Q: What is the target?

A: A bacterial phospholipase/carboxylesterase/thioesterase domain-containing protein. The site is largely hydrophobic and mostly loops, including Phe28, Met62, Met63, Leu72 to Ala76, and Pro167 to Pro170.

Q: The binder is a nanobody, numbered sequentially.

Target: MSKIVNGASLQPRSGNAPKKIVLLLHGFGSSGTDMISLAPQWQEALPDTLFLAPHAPQRCSMMGAGYQWWGLSGFAPSALAAGAASAAPAIDAFIDRKLAQYELTEADLALVGFSQGTMMALHVGLRRPRAVAAIVGYSGMLAGTLGLAHDASPKPPVLLVHGTADPVVPIAALHMSESDLKRLGVDVTTHVSYGVGHSVDPVGLRLGRDFIAEAFARLS

Starting binder: QVQLVETGGGLVQPGGSLKLSCAASGSISNLFSMGWYRQAPGKQRELVATMYSDGSTYSEDSVKGRFTISRDNAKNTVYLQMNSLKPEDTAVYYCNAVVKRRGFIDYWGQGTQVTVSS

The predicted pose of the binder on its target:
Amino acid sequence: MSKIVNGASLQPRSGNAPKKIVLLLHGFGSSGTDMISLAPQWQEALPDTLFLAPHAPQRCSMMGAGYQWWGLSGFAPSALAAGAASAAPAIDAFIDRKLAQYELTEADLALVGFSQGTMMALHVGLRRPRAVAAIVGYSGMLAGTLGLAHDASPKPPVLLVHGTADPVVPIAALHMSESDLKRLGVDVTTHVSYGVGHSVDPVGLRLGRDFIAEAFARLS
Amino acid sequence: QVQLVETGGGLVQPGGSLKLSCAASGSISNLFSMGWYRQAPGKQRELVATMYSDGSTYSEDSVKGRFTISRDNAKNTVYLQMNSLKPEDTAVYYCNAVVKRRGFIDYWGQGTQVTVSS
């Protein structure tokens, strides 16, 4: 089993021990160092939050210094499900260690993903033994529903944000994910960013921040 | 860099057929997808069909059953066979390629006009 051994983090702005954790999961061929760049923009609204952006445990052999959760080759449903399932144990172990380290629970944890990282945030977050506070997914999709059930699965609130011009993950993936999540009884909110490609626009970033802040306040 | 050249556009009567072709030139290693988008006057660019390196495809509902995407990997060329064309298919059709390179990098062609009119 591959392990998460390093990445980037941003300590709580308050200087206190973390009361909350936001876990940031990067996309294919990217890194925790890239993904942590979201955190400074959110710290004023989340001053007691530790932001963690691990590197995925696999090196991407492409030109440059990137990481991957699994080797992404397209969106065949069985391949996505198998890839997410293969990568999930490393993320679960990382979450378990961090929650134990800071004496926190899933109610103090929010998951944020981009692209392949959204597939991981949804896969892991919907399968935790207790509901996480929130899941925010950018430019990604649900990688299958195996093992999820309307009556048995945890139901964290989910925000999905997607650009209409995304050439990597087509906007239809947002609508398919929304449909599946609703069928599973998950409270899902979507935002469509018109004219945006495979990226996060300023509105989408603010919506993610506010979604997490509201979720943490509700559970406090 | 990667250049994409579309061919096969033109004027056709309703019910007719066209086959679009897009050839990629330059350094196109680690291809993730190639596909087609279209933009009608005053509308946003929209996905028509795309094919991923694992062979999976996705297409817009309005073209399913009428348009078929195919690929010649040896030539880095993607095709869009368009049958039963309707006036609403009138648009500039753009080729798109996505490569895996420090994440994803996308490339676009200049577009080819398809006009469906009597």
């Amino acid at each position: 089993m591959s392990k998460i051994v390093n990445g980037a983090s941003l300590q709580p702005r308050s200087g206190n021990a973390p009361k909350k954790i936001v876990l940031l999961l990067h996309g294919f061929g990217s890194s925790g160092t890239d993904m942590i760049s979201l955190a400074p923009q959110w710290q004023e609204a989340l001053p007691d939050t530790l932001f963690l952006a691990p590197h995925a445990p696999q090196r991407c052999s492409m030109m440059g210094a990137g990481y991957q959760w699994w080797g992404l080759s397209g969106f065949a449903p069985s391949a996505l499900a198998a890839g997410a399932a293969s990568a999930a144990p490393a993320i679960d172990a990382f979450i378990d260690r961090k929650l134990a380290q800071y004496e926190l629970t899933e109610a103090d944890l929010a998951l944020v993903g981009f692209s392949q990282g959204t597939m991981m945030a949804l896969h892991v977050g919907l399968r935790r033994p207790r509901a996480v506070a929130a899941i925010v997914g950018y430019s990604g999709m649900l990688a299958g529903t195996l093992g999820l059930a309307h009556d048995a699965s945890p139901k964290p609130p989910v925000l999905l944000v997607h650009g209409t011009a995304d050439p990597v993950v087509p906007i239809a993936a947002l609508h398919m994910s929304e449909s599946d999540l609703k069928r599973l009884g998950v409270d899902v909110t979507t935002h469509v960013s018109y004219g945006v490609g495979h990226s996060v626009d300023p509105v989408g970033l603010r919506l993610g921040r506010d979604f997490i802040a509201e979720a943490f306040a509700r559970l406090s | 860099q990667v250049q994409l050249v579309e061919t096969g556009g033109g004027l056709v009567q309703p019910g007719g057929s066209l086959k679009l072709s897009c050839a990629a030139s330059g350094s196109i290693s680690n291809l993730f997808s190639m596909g087609w988008y279209r933009q009608a006057p005053g509308k946003q660019r929209e996905l028509v069909a795309t094919m991923y390196s694992d062979g999976s495809t996705y297409s817009e509902d309005s073209v399913k059953g009428r348009f078929t995407i195919s690929r010649d990997n040896a030539k880095n060329t993607v095709y869009l066979q368009m049958n039963s064309l309707k006036p609403e298919d009138t648009a500039v059709y753009y080729c798109n390629a996505v490569v895996k390179r420090r994440g994803f990098i996308d490339y676009w062609g200049q577009g080819t006009q398809v006009t469906v009119s009597s």

How are its mutations judged?

A: Each step is compared with the reference, the best design so far. All structures and binding outcomes are computed, not measured.

Q: What is the verdict on Lys100 to Trp, in CDR3?

A: Unfavourable; predicted binding drops. Trp still touches target Phe28 and Met62 and trades a backbone hydrogen bond at Leu72 for one at Met63. Neighbouring binder residues lose contacts, suggesting excess bulk.

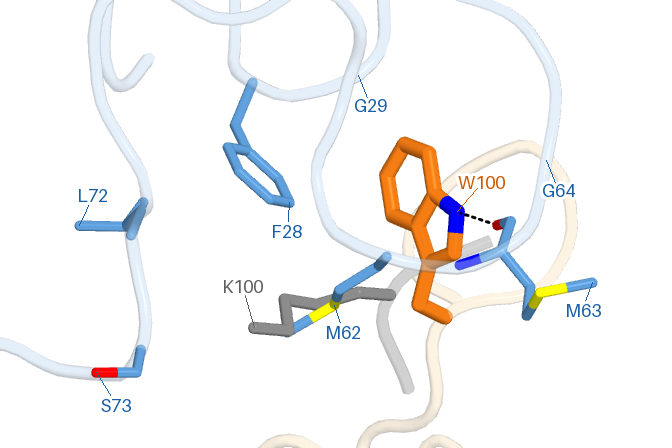
Lys100 to Trp near target Phe28 and Met62, with the old side chain gray, the new orange and the target blue. Here and below, any dashes link polar atoms that lie close in one sampled model; some don't hold up in repeat predictions, and the text doesn't count them.

Q: Would Asn30 to Phe in CDR1, with Ser53 to Arg in CDR2, strengthen the grip?

A: No, predicted binding stays roughly level. Phe30 meets target Met62 as Asn did, and Arg53 stays with target Ser73, so neither finds a new partner.

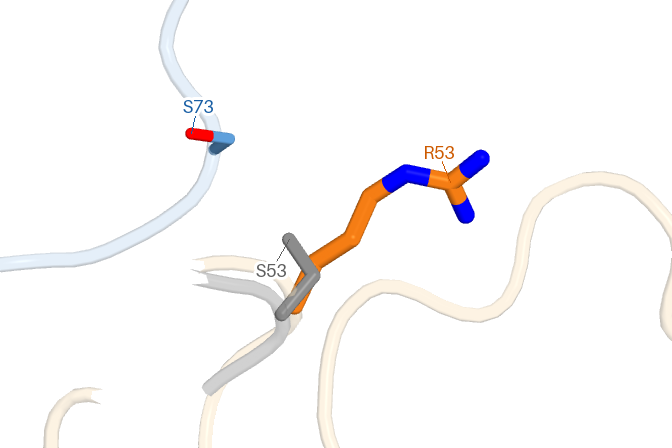
Ser53 to Arg beside target Ser73.

Q: Does Asn30 to Ser alone weaken or strengthen it?

A: Neither, in the prediction. The shorter side chain lets go of target Met62, so that contact seems dispensable.

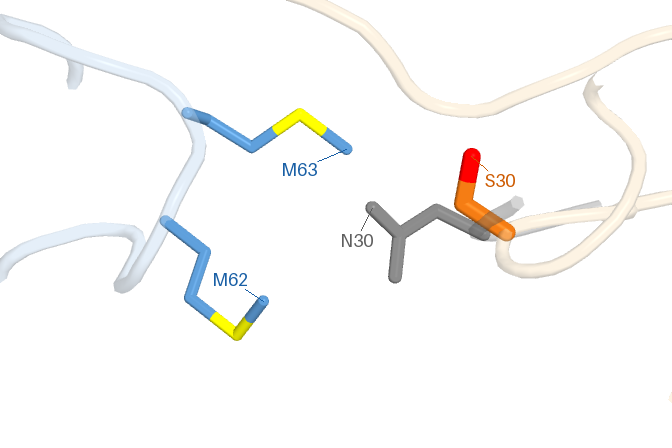
Asn30 to Ser near target Met62 and Met63.

Q: Suppose Phe32 to Gly, in CDR1, comes with Ser53 to Asn. What happens?

A: Binding would probably weaken sharply, and no reliable pose emerges. Phe32 lay against target Leu72 to Phe75, and Gly has no side chain to replace it. That is the likely cause, though Asn53 may contribute.

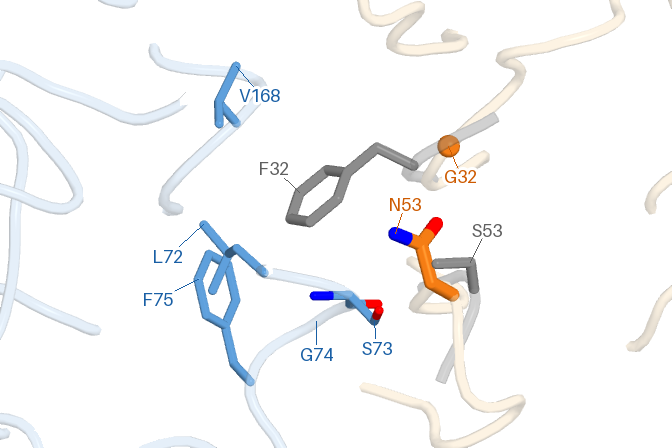
Phe32 to Gly and Ser53 to Asn, overlaid on the reference pose by target Leu72 to Phe75.

Q: How do Phe32 to Trp and Tyr52 to Phe, in CDR2, affect recognition?

A: Predicted recognition improves, and this becomes the reference. Trp32 keeps the old contacts and reaches target Val168, hydrogen-bonding to its backbone. Phe52, without the hydroxyl, adds target Pro170 to Gly74 and Phe75. Either mutation could be responsible.

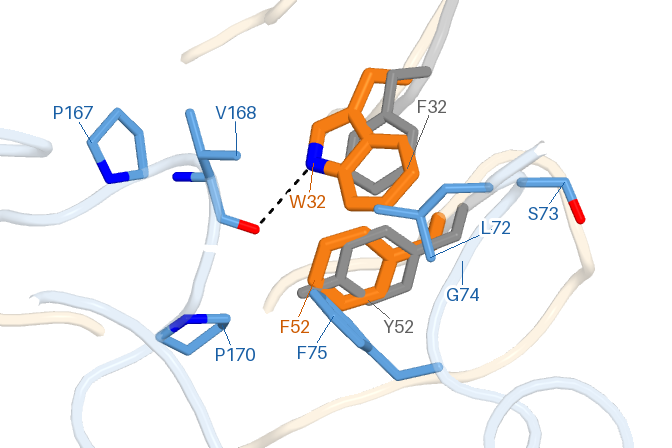
Phe32 to Trp and Tyr52 to Phe among target Phe75, Val168 and Pro170.

Q: Your verdict on Ser33 to Arg, in CDR1, with Phe52 back to Tyr?

A: Very unfavourable; predicted binding plunges. Ser33 only grazed target Pro167, whereas Arg bonds to the Pro167 and Val168 backbone. Tyr52 keeps Phe's contacts. The contacts don't explain the loss, though burying a charge may be costly.

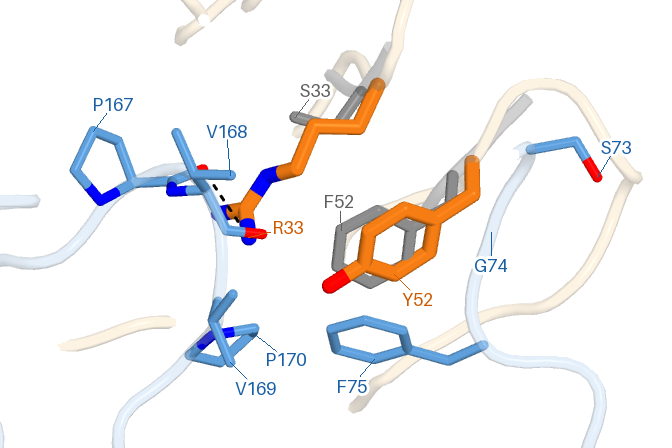
Ser33 to Arg and Phe52 to Tyr near target Phe75, Pro167 and Val168.

Q: Would Val98 to Met and Phe104 to Trp, both in CDR3, strengthen the grip?

A: No, the modelled grip is far weaker, in a different pose. Position 98 moves from target Pro167 to Pro170, and 104 leaves target Phe28 for Phe75 and Pro167 to Pro170. The larger pair may not fit the original arrangement.

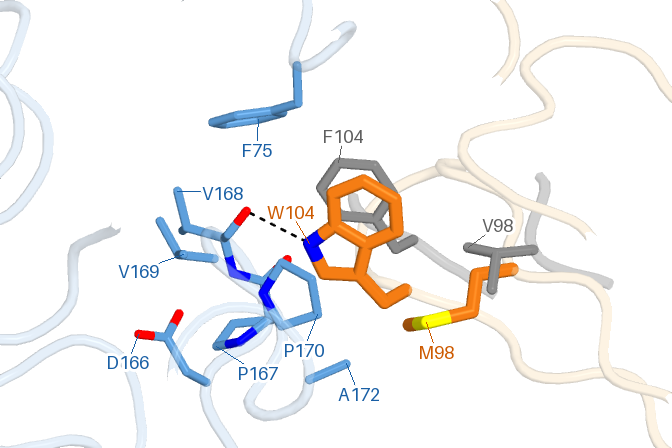
Val98 to Met and Phe104 to Trp near target Pro167 to Pro170, with the old binder overlaid on the new pose.

Q: Does Asn30 to Phe with Phe104 to Gln weaken or strengthen binding?

A: It weakens predicted binding greatly. Gln104 keeps target Val168 but trades Phe28 for His198. Phe30, still on target Met62, was tolerated earlier, so replacing the hydrophobic ring at 104 is the likelier cause.

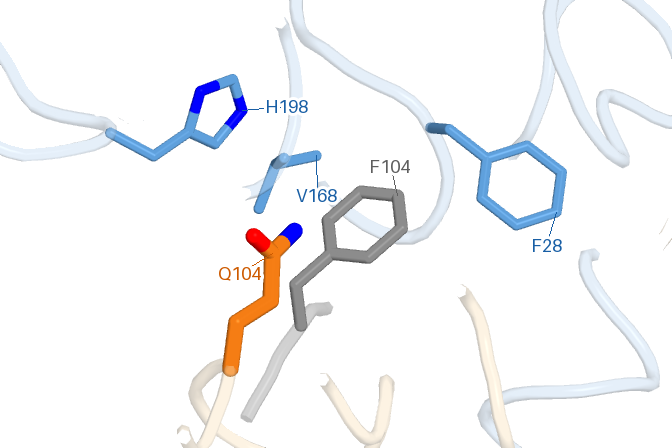
Phe104 to Gln among target Phe28, Val168 and His198.

Q: Suppose Lys100 becomes Met?

A: Binding would likely improve, making this the reference. Met gives up the hydrogen bond to target Leu72 but nestles against Phe28, Met62 and Met63, while binder Arg102 gains a backbone bond to Met63. An uncharged, flexible chain seems to suit this greasy patch better than charged Lys or bulky Trp.

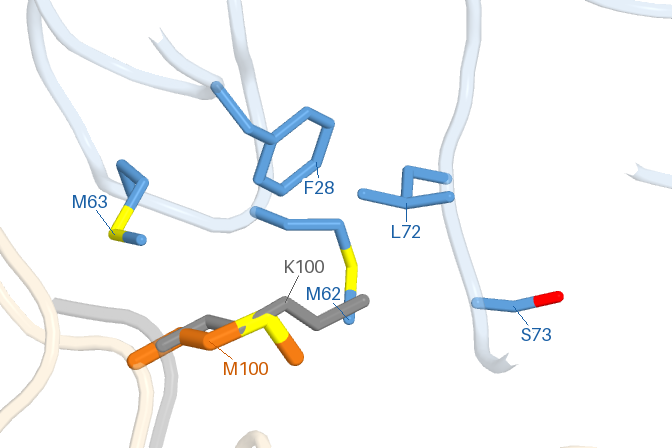
Lys100 to Met beside target Phe28, Met62 and Met63.

Q: How do Tyr58 to Gln in CDR2 and Arg101 to Asn in CDR3 affect recognition?

A: Predicted recognition is essentially the same. Gln58 preserves the contact with target Pro170, and position 101 only brushes target Met63 either way.

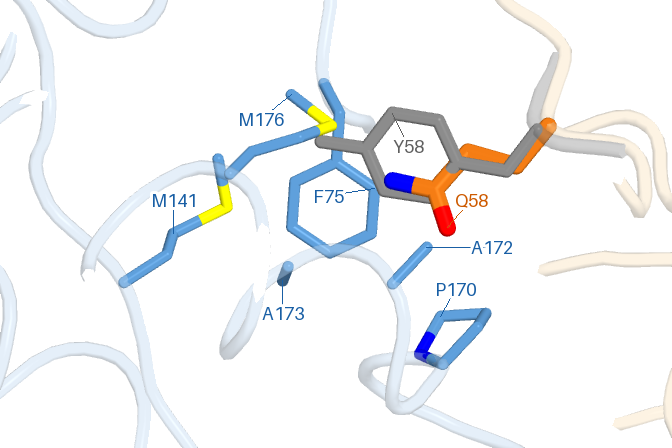
Tyr58 to Gln near target Pro170 and Met176.

Q: And the verdict on Arg102 to Gly?

A: Neutral; predicted binding is flat. This CDR3 residue bonds to target Met63 backbone to backbone, which Gly does too.

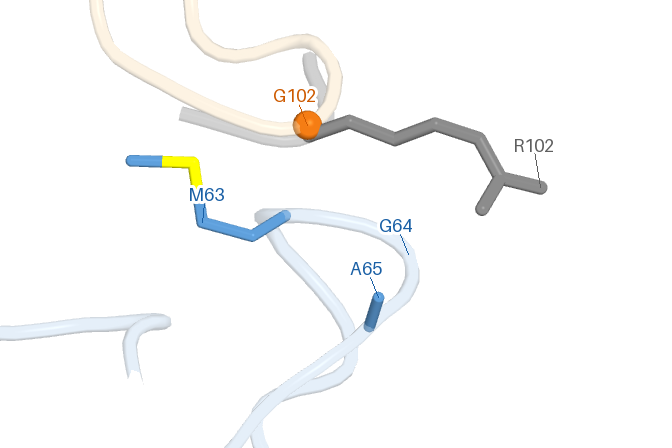
Arg102 to Gly beside target Met63 and Gly64.

Q: Would Ser53 to Pro strengthen the grip?

A: No, the modelled grip holds about steady. Pro cannot donate Ser's hydrogen bond to target Ser73 but rests against that residue, apparently an even trade.

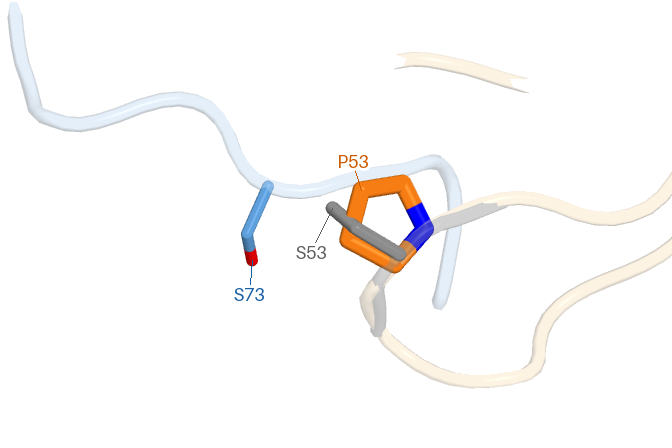
Ser53 to Pro beside target Ser73.

Q: Do Arg101 to Thr and Arg102 to Tyr weaken or strengthen it?

A: They weaken it, in the prediction. Both only skim the target around Met63, the backbone bond from 102 disappears, and binder Met100 loses target Phe28. Each Arg was replaceable earlier, so these particular substitutes may disturb the loop.

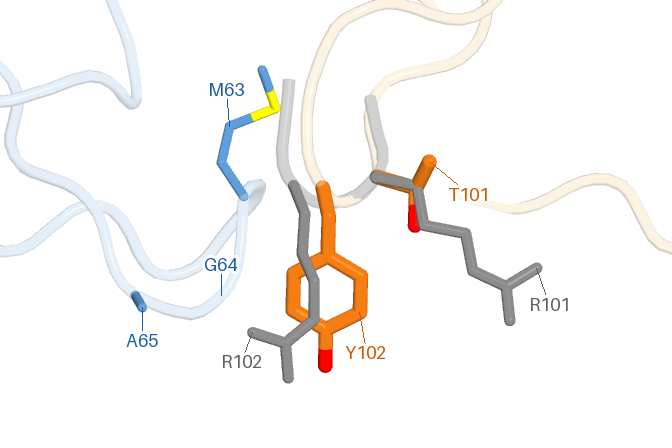
Arg101 to Thr and Arg102 to Tyr near target Met63 and Gly64.

Q: Suppose CDR3 takes Asn96 to Thr and Phe104 to Asp?

A: Binding would probably weaken. The pose shifts, and Asp104 abandons target Phe28, Met63 and Val168, plausibly because a carboxylate suits them poorly. Thr96 loses only a faint touch on target Pro167.

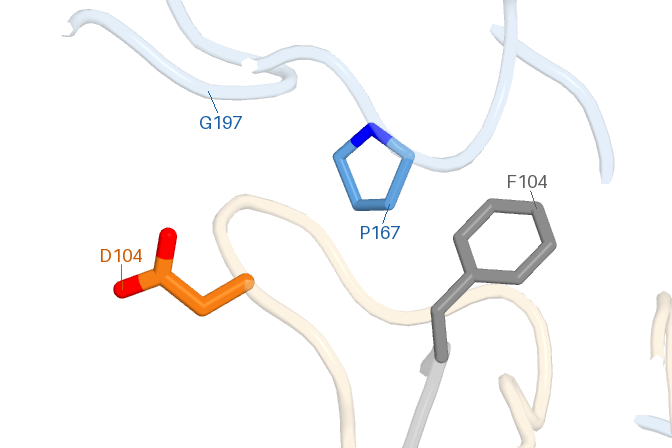
Phe104 to Asp near target Pro167, with the old binder overlaid on the new pose.

Q: How does Asp54 to Trp, in CDR2, affect recognition?

A: Predicted recognition suffers badly. Asp hydrogen-bonded to the target backbone at Ser73, Phe75 and Ala76. Trp loses those bonds and leans on Phe75 and Pro77 in a shifted pose. This loop seems to need a small polar partner here.

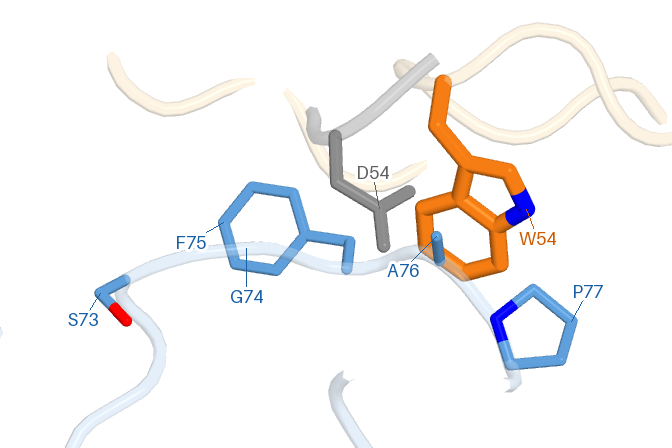
Asp54 to Trp along target Ser73 to Pro77.

Q: Your verdict on Thr50 to Tyr with Ser56 to Asn, both in CDR2?

A: Strongly unfavourable for predicted binding. Asn56 keeps Ser's contacts with target Phe75 and Ala76. Thr50 hardly reached target Pro170, while Tyr bonds to the Pro167 backbone. Binder Trp32 and Asp54 lose contacts with target Ser73, so the ring may be prying the interface open.

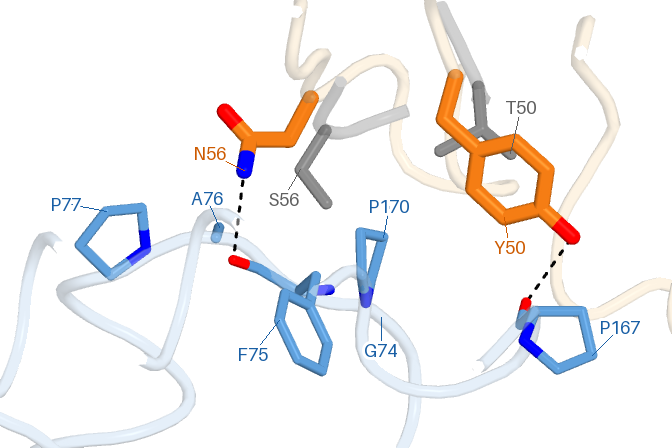
Thr50 to Tyr and Ser56 to Asn near target Phe75, Ala76 and Pro167.

Q: Would Ser53 to Phe with Arg102 to Gly strengthen the grip?

A: Yes, predicted binding strengthens, and this becomes the reference. Phe53 gives up the hydrogen bond to target Ser73 but spans Met62, Ser73 and Gly74, a reach that Arg and Pro lacked. Gly102 keeps its backbone bond and was neutral alone, which points to Phe53.

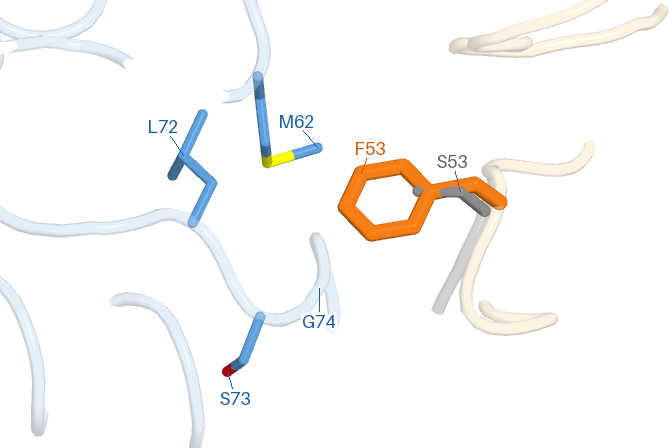
Ser53 to Phe against target Met62, Ser73 and Gly74.

Q: Do Trp32 to Arg and Arg101 to Gln weaken or strengthen it?

A: They weaken predicted binding severely, leaving no dependable pose. Trp32 bridged target Leu72, Phe75 and Val168, hydrophobic surroundings ill suited to a charge. Position 101 was marginal, so Arg32 is the likelier cause.

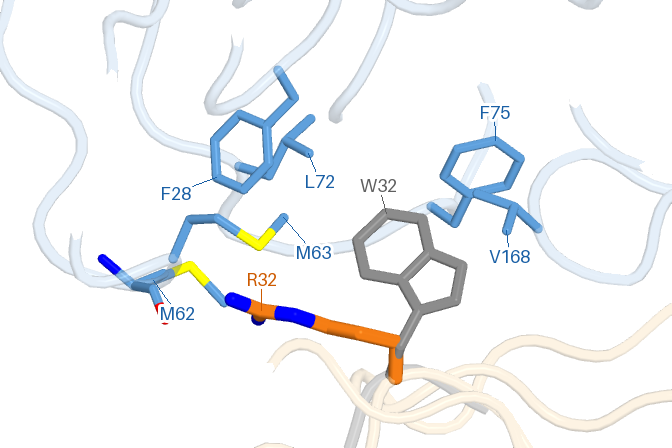
Trp32 to Arg, overlaid on the reference pose near target Leu72, Phe75 and Val168.

Q: Which design is best overall?

A: The one carrying Trp32, Phe52, Phe53, Met100 and Gly102. Its modelled interface is confident, and its predicted binding is far better than the start's.

Final binder: QVQLVETGGGLVQPGGSLKLSCAASGSISNLWSMGWYRQAPGKQRELVATMFFDGSTYSEDSVKGRFTISRDNAKNTVYLQMNSLKPEDTAVYYCNAVVMRGGFIDYWGQGTQVTVSS

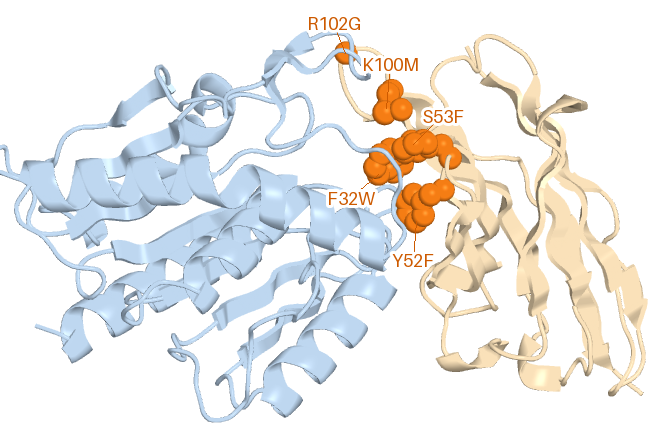
The final complex, with the target pale blue, the binder pale orange and changed side chains as orange spheres.

Q: What does this target want from a binder?

A: The predictions favor aromatic rings at binder 32, 52 and 53: Trp between target Leu72, Phe75 and Val168, Phe against Phe75 and Pro170, and Phe reaching Met62. They favor flexible, hydrophobic Met100 and aromatic Phe104 around target Met63, plus Asp54 bonding to the backbone of Phe75 and Ala76. Binder 30, 58 and 101 tolerate some change, and 102 seems to contribute through its backbone.

They disfavor Trp at 54 or 100. Judging from paired mutations, they also argue against losing the ring at 32, polar residues at 104, and enlarging 33, 50, or 98 and 104 together, even when that adds hydrogen bonds.